User: A phenylalanine on one of the target's loops lies beside a helical groove, where a minibinder is modelled. The target is a ferric siderophore reductase C-terminal domain-containing protein from Actinomycetes: MNDQLAAFGPFFGVVRHEDSSAAPWRPMTELADDPSVLAARVDRVRSALAASGQRRPEQIDGRVAASVAHLGLVARLIAPMIGTAALGEPVSWSLADLSWQDQLGGPYPLAVSTSASAGPPAVEAITEAFGPFGVSPKVLWGNVGSAANSAAKQIVQARPDLTGLARKAADAVLADSRVDGGVLRSGPAFRRNSCCLIYQLADGAGGYCGDCVLTAPG

The starting binder is: MATVVVERVKDPKTGKTTLTASFDGDGTTLTLSVDDDLDEDDKEALLYIMYLIGFISFSKFEVEYR

In silico complex, binder last:
């Protein structure tokens, strides 16, 4: 399973919890239970955005940093969940099923427990934990939709024979009424009604992804 | 296919080194740079941003350190 997932791209690989139960692994529930964990991660993103633009962190809108941090946290979860569904083994992880390493040098390491646990879906729990950061729910749930569509694109590129299953799995995420009213569908025409704001670094006409509402229609 | 190239580039006039992450693929060109003397956590966060841009922008991408 993990070898097939990792072949889809860098956001997809997961390890079993038994292989990763010791330091530096941390329980992923901390993202919902300890506000200082999210705040610290958002601050690191804000500093990176500022440094790239040769600005002080105060000159970066904290909501932009929060949206970027949120996108990265949920993309790393959505990718393997869509990957396992495309491989015929769908999963529904809560944060209690997961361990992570709080890294920013790439997609953070993710470990999954072999035991099922009760709880809200991990993506929902993280997204709700971002409530205090002032990012609109439309933007946050739009990030979820973008991550789902992007995961399907990468699966299709790696395994064109899985196109139907990958898009079905992404469309199940997009069907959530919180994601632009549940009306979006995966594929080349995917377009969200909000912007993840990650392209603020690029500034100007070419600085938005194709998913973004601010991108001119082709 | 896009490749994110991560490298240190020294300005011969000033002697300053920058950490640069760049890609060119699928009609998209982007370069982000920070001074190499920044805190390692801030430099790693730059790579995080580039990985996210790669994920949402391309059907396939990879990262190459030089």
């Amino acid at each position: 399973m993990n070898d097939q997932l990792a072949a889809f791209g860098p956001f997809f690989g997961v390890v079993r919890h038994e292989d990763s139960s010791a330091a530096p692994w941390r329980p992923m529930t901390e993202l919902a239970d300890d506000p200082s964990v999210l705040a610290a991660r958002v601050d690191r993103v804000r500093s990176a955005l500022a440094a790239s633009g040769q600005r002080r962190p105060e000159q970066i809108d904290g909501r932009v940093a929060a949206s970027v941090a949120h996108l990265g946290l949920v993309a790393r979860l959505i990718a393997p969940m869509i990957g396992t569904a495309a491989l015929g083994e769908p999963v529904s992880w809560s944060l209690a099923d997961l361990s992570w390493q709080d890294q920013l040098g790439g997609p953070y390491p993710l470990a999954v427990s072999t035991s099922a646990s009760a709880g809200p879906p991990a993506v929902e729990a993280i997204t709700e934990a971002f409530g205090p950061f002032g990012v609109s729910p439309k933007v946050l749930w739009g990030n979820v939709g973008s991550a789902a569509n992007s995961a399907a694109k990468q699966i299709v590129q790696a395994r064109p024979d899985l196109t139907g299953l990958a898009r079905k799995a992404a469309d199940a995420v997009l069907a959530d009424s919180r994601v632009d009213g549940g009306v979006l569908r995966s594929g080349p025409a995917f377009r969200r009604n909000s912007c993840c704001l990650i392209y603020q670094l690029a500034d100007g006409a070419g600085g938005y992804c194709g998913d973004c509402v601010l991108t001119a229609p082709g | 296919m896009a490749t994110v190239v991560v490298e240190r580039v020294k300005d011969p006039k000033t002697g300053k080194t920058t950490l640069t992450a760049s890609f060119d693929g699928d009609g998209t060109t982007l370069t982000l740079s920070v001074d190499d003397d920044l805190d390692e956590d801030d430099k790693e966060a730059l790579l995080y941003i580039m990985y996210l841009i790669g994920f949402i922008s391309f059907s396939k991408f990879e990262v190459e350190y030089r």

How do they meet?

Reply: The binder's helix runs along the groove, past that residue, the target's Phe11. All structures and binding changes here are computed, not measured.

User: Does putting aspartate in place of the binder's Leu32 and isoleucine in place of Phe61 favour binding or disfavour it?

Reply: Disfavours it, by prediction. These strand residues originally touch the target's Leu201 and Pro10, respectively. The variant has no reliable pose, but a charge probably suits the leucine surface poorly.

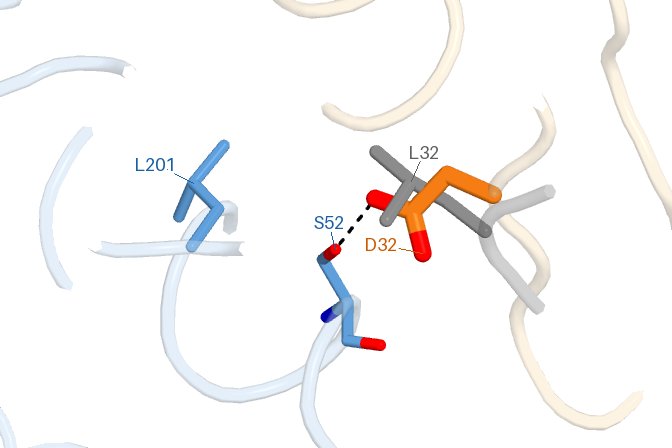
Aspartate in place of Leu32 near target Ser52 and Leu201, with the old side chain gray, the new orange and the target blue. Throughout, dashed lines are the polar contacts of just the one model drawn; the discussion ignores those that don't recur across predictions.

User: Do phenylalanine in place of Leu32, glutamate in place of Tyr48, arginine in place of Leu52 and leucine in place of Phe61 reduce affinity?

Reply: Yes, predicted affinity falls sharply. On the helix, Tyr48 meets target Gly72 and Leu104, and Leu52 meets target Phe11, Leu71, Gly72 and Ile198. No dependable pose emerges; burying charges there is plausibly costly.

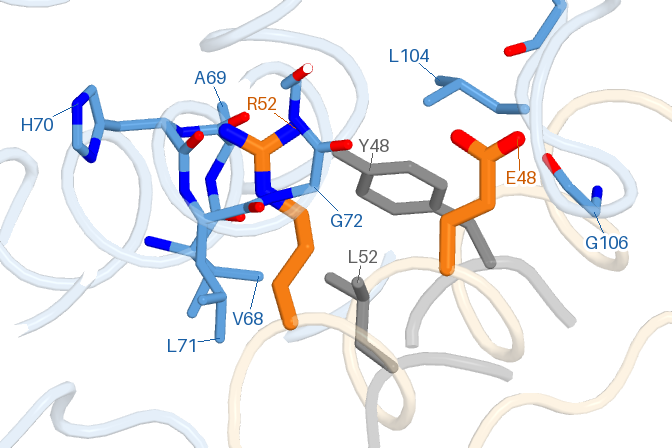
Glutamate in place of Tyr48 and arginine in place of Leu52, overlaid on the earlier pose near target Leu71, Gly72 and Leu104.

User: True or false: leucine in place of Ala45, methionine in place of Leu47, glutamate in place of Leu52 and glutamate in place of Tyr65 would favour binding.

Reply: False; predicted binding weakens, and the pose is uncertain. Ala45 starts against target Ala48 and Leu104, Leu47 against target Gly105, and Tyr65 has no steady partner. Charge at the greasy position 52 is again a suspect.

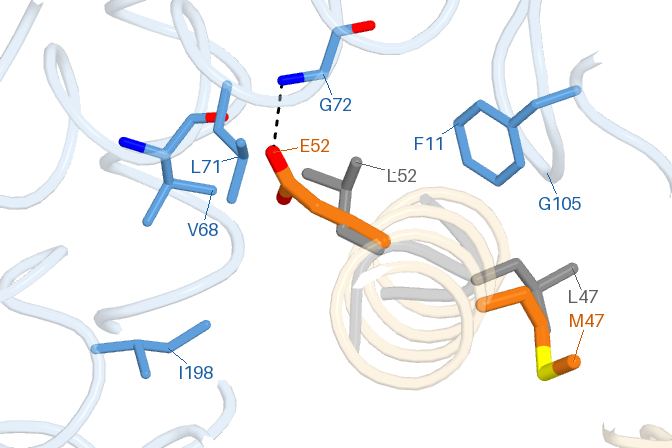
Glutamate in place of Leu52 and methionine in place of Leu47, near target Phe11, Leu71 and Gly105.

User: Would binding be better or worse with tyrosine in place of Ala45, asparagine in place of Tyr51, leucine in place of Phe55 and threonine in place of Ile56?

Reply: Much worse, the model suggests, with no trustworthy pose. Tyr51 covers target Pro10, Phe11, Gly106 and Pro107. Phe55 fills a pocket lined by target Phe11, Ala75, Ala79, Ala147 and Ala151, while Ile56 touches target Leu71 and Cys209. Losing both rings probably sacrifices considerable packing.

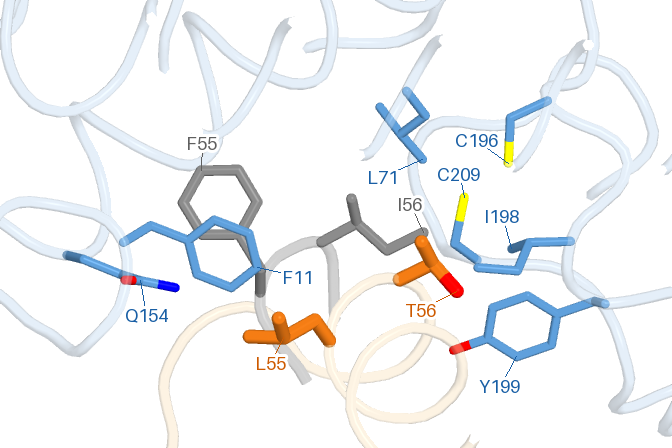
Leucine in place of Phe55 and threonine in place of Ile56, overlaid on the earlier pose near target Phe11, Leu71 and Cys209.

User: Do threonine in place of Leu52 and glycine in place of Phe58 favour or disfavour binding?

Reply: They favour it in the prediction, making this variant the current lead. Thr52 keeps target Leu71 and Gly72 but leaves Phe11 and Ile198. Loop residue 58 loses its backbone hydrogen bond to target Gln154, while the binder's Leu32 and Ser33 reach target Ser52. Smaller side chains may let the binder settle differently.

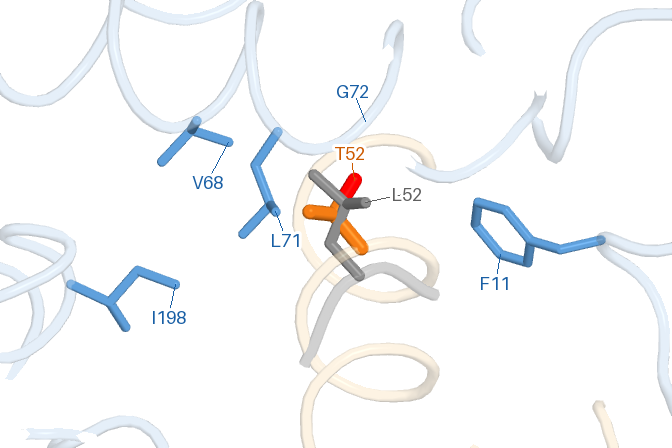
Threonine in place of Leu52, near target Phe11, Leu71, Gly72 and Ile198.

User: Do lysine in place of Ser57, aspartate in place of Ser59 and arginine in place of Lys60 reduce affinity?

Reply: No, predicted affinity is about unchanged, so the current lead stays. Lys57, like the serine, only grazes the target. Asp59 gains a salt bridge to target Lys153, and Arg60 keeps the hydrogen bond to target Ala7's backbone. Exposed salt bridges often add little, because water competes.

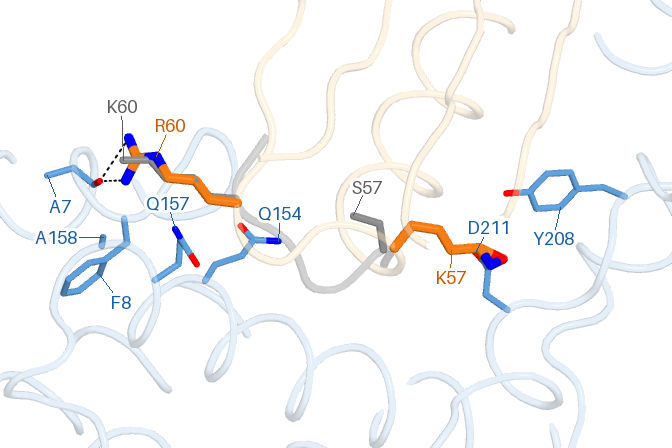
Arginine in place of Lys60 and lysine in place of Ser57, near target Ala7, Gln157 and Tyr208.

User: True or false: alanine in place of Val34, alanine in place of Ile53, phenylalanine in place of Lys60 and tyrosine in place of Phe61 would favour binding.

Reply: False; computed binding is far weaker, with no settled pose. The alanines likely give up packing, Val34's on target Ala51 and Ser52 and Ile53's on target Ile198. Phenylalanine also cannot donate lysine's hydrogen bond to target Ala7.

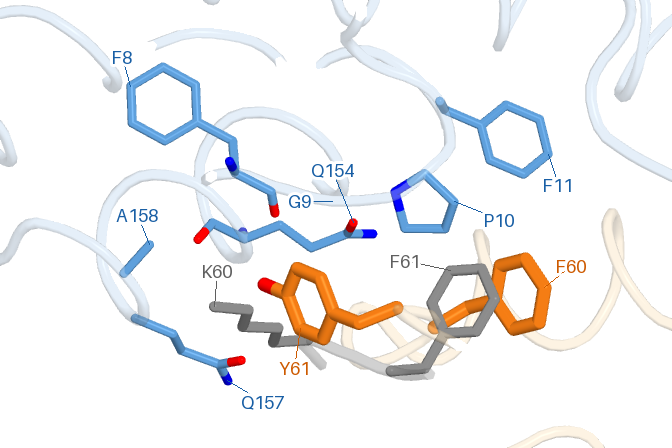
Phenylalanine in place of Lys60 and tyrosine in place of Phe61, overlaid on the earlier pose near target Pro10, Phe11 and Gln157.

User: Better or worse with valine in place of Glu44 and tryptophan in place of Phe55?

Reply: Much worse, apparently, and the model cannot place the variant reliably. Glu44 lies against target Leu104 and Gly105. Tryptophan may overfill Phe55's pocket, though valine could also be responsible.

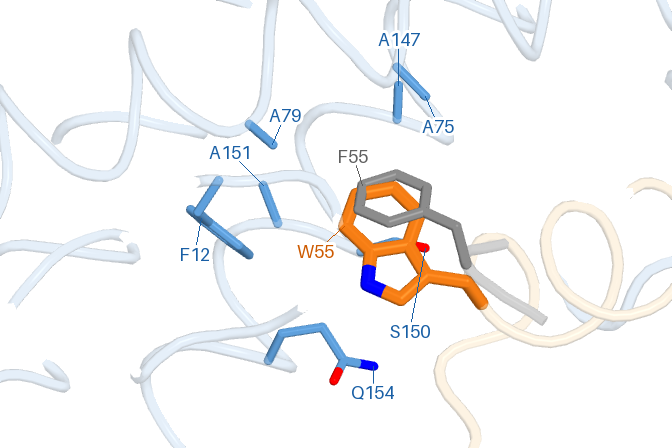
Tryptophan in place of Phe55, among target Ala75, Ala79, Ala147 and Ala151.

User: Do isoleucine in place of Leu30, leucine in place of Tyr51 and valine in place of Ser59 favour or disfavour binding?

Reply: They strongly disfavour predicted binding, leaving no convincing pose. Leu30 and Ser59 hardly engage the target in the current lead, so suspicion falls on losing Tyr51's flat ring against target Phe11 and Gly105 through Pro107.

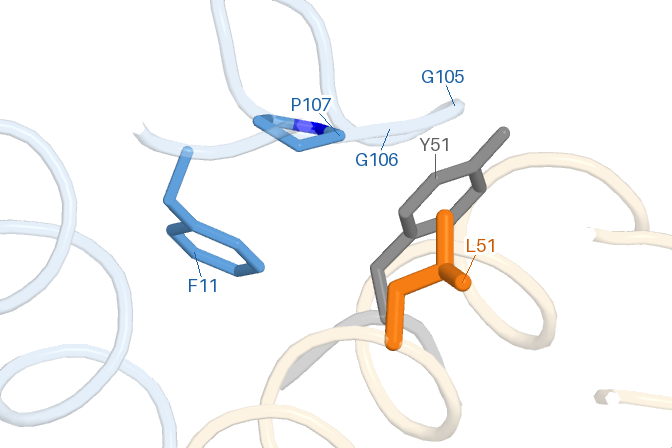
Leucine in place of Tyr51, near target Phe11, Gly105, Gly106 and Pro107.

User: Do alanine in place of Glu44 and arginine in place of Lys60 reduce affinity?

Reply: No, they raise predicted affinity, and both carry forward. Ala44 keeps target Leu104 but leaves Gly105. Arg60 retains the hydrogen bonds and adds packing on target Gln154, Gln157 and Ala158. The binder's Asp39 and Asp42 gain salt bridges to target Arg44. Arginine already appears in a neutral variant, so it may not act alone.

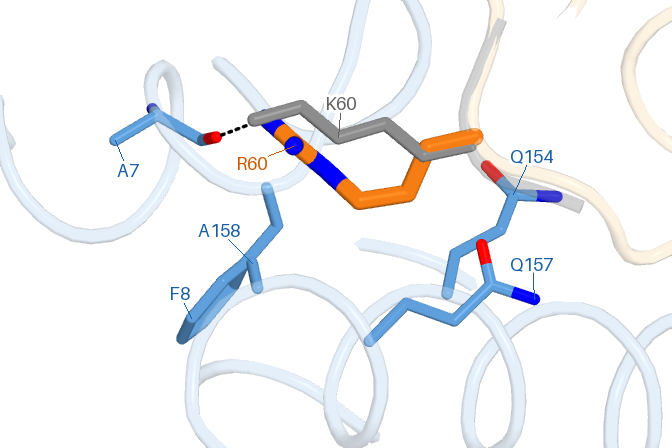
Arginine in place of Lys60, near target Ala7, Gln154, Gln157 and Ala158.

User: True or false: threonine in place of Tyr48 and aspartate in place of Ser59 would favour binding.

Reply: False; predicted binding is similar, and neither is adopted. Thr48 keeps target Leu104 and trades tyrosine's reach to target Ala69, Gly72 and Leu73 for a hydrogen bond to Gly105's backbone. Asp59 again pairs with target Lys153. Gains and losses may cancel.

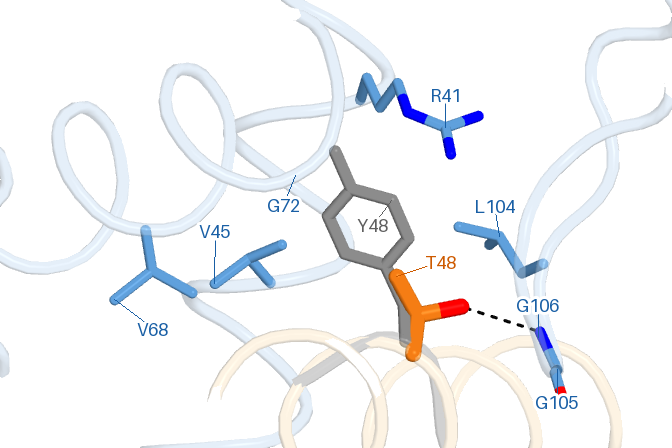
Threonine in place of Tyr48, near target Gly72, Leu104 and Gly105.

User: Better or worse with proline in place of Asp35, threonine in place of Asp42 and aspartate in place of Ser59?

Reply: Better, as modelled, so this becomes the current lead. Thr42, on the helix, exchanges a salt bridge with target Arg44 for packing on target Ser47 and Ala48. Asp59 binds target Lys153 and Gln157. Position 35 makes no steady contact either way, though proline might stiffen the backbone.

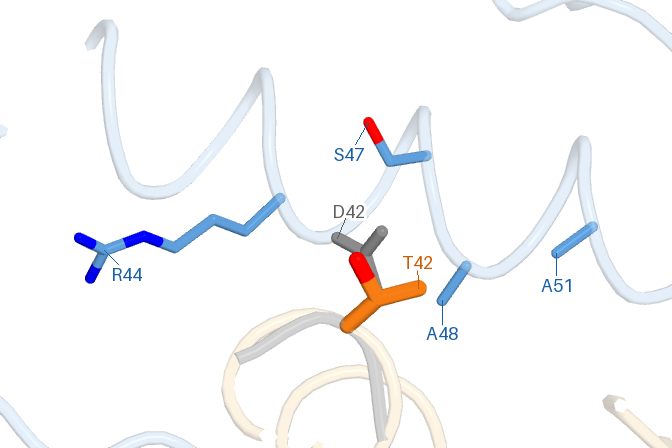
Threonine in place of Asp42, near target Arg44, Ser47 and Ala48.

User: Do alanine in place of Leu47, alanine in place of Ile56 and lysine in place of Glu62 favour or disfavour binding?

Reply: They are predicted to disfavour it greatly. Ala47 still touches target Gly105, Ala56 loses target Leu71 but keeps its backbone bond to Ser150, and position 62 stays uninvolved. These modest changes don't explain so large a drop.

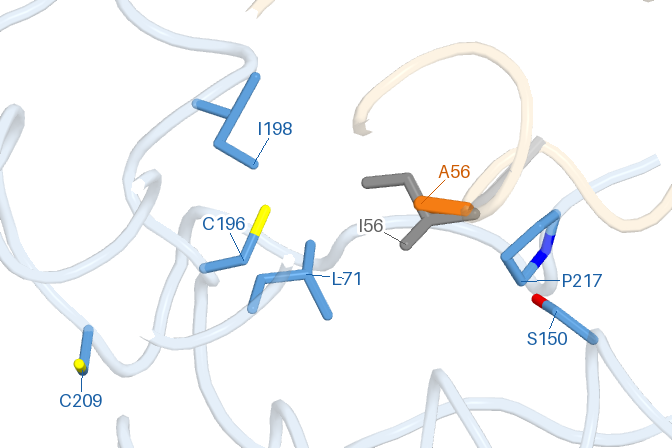
Alanine in place of Ile56, near target Leu71, Ser150 and Ile198.

User: Do glutamate in place of Asp41, valine in place of Ile49, tryptophan in place of Tyr51 and lysine in place of Phe61 reduce affinity?

Reply: Yes, by a large predicted margin. Glu41 preserves the salt bridge to target Arg44, Val49 shifts from target Val45 toward Val68, and Trp51 adds target Pro10. Lys61 abandons phenylalanine's packing on target Pro10 and Phe11, a plausible cause.

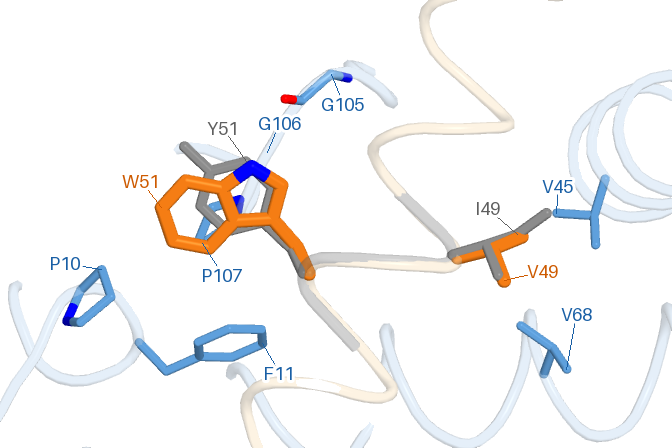
Tryptophan in place of Tyr51 and valine in place of Ile49, near target Pro10, Phe11, Val45 and Val68.

User: True or false: isoleucine in place of Leu30, threonine in place of Tyr48, alanine in place of Ile56 and lysine in place of Ser57 would favour binding.

Reply: True, by prediction, and all are kept. Ile30 moves from target Leu201 and Ala202 to Gly206. Thr48 again bonds to target Gly105, Ala56 only skims target Leu71, and Lys57 gains a hydrogen bond to target Tyr208's backbone. Each also appears in a neutral or poorer variant, so context seems to matter.

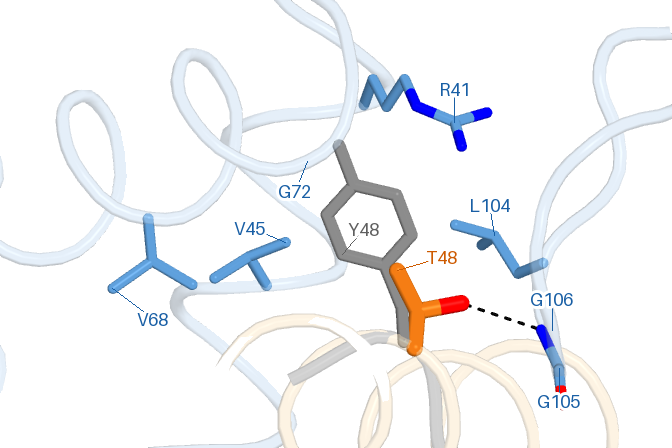
Threonine in place of Tyr48, beside target Leu104, Gly105 and Gly106.

User: Which design is best overall?

Reply: That last variant, predicted to bind far better than the start, with a confidently modelled interface: MATVVVERVKDPKTGKTTLTASFDGDGTTITLSVPDDLDEDTKAALLTIMYTIGFAKGDRFEVEYR

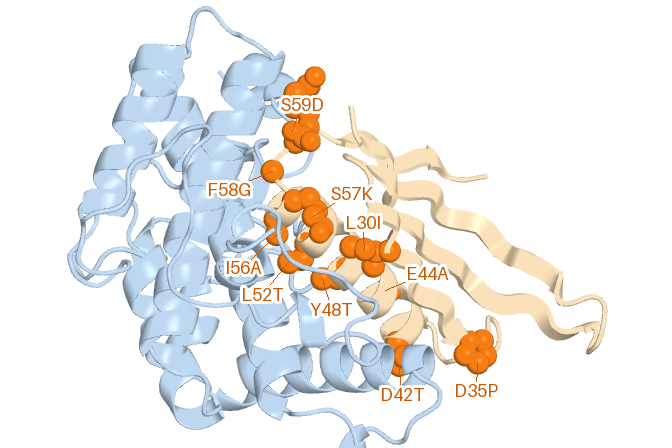
The final complex, target pale blue and binder pale orange, with side chains that differ from the start as orange spheres.

User: What does this target want from a binder?

Reply: No mutation is tested alone, but the predictions favour a nonpolar core: Phe55 in the alanine-lined pocket, Tyr51 and Phe61 around target Pro10 and Phe11, and aliphatic residues at binder positions 34, 47, 49 and 53. Small, uncharged side chains suit positions 42, 44 and 52, and 48 and 56 can shrink in the right combination.

Charges fit at the rim: Asp39 and Asp41 by target Arg44, Asp59 by target Lys153, and Lys57 and Arg60 reaching target backbone. The predictions argue against charges at binder positions 32, 52 and 61, and against replacing the rings at 51 and 55 with either smaller or larger side chains.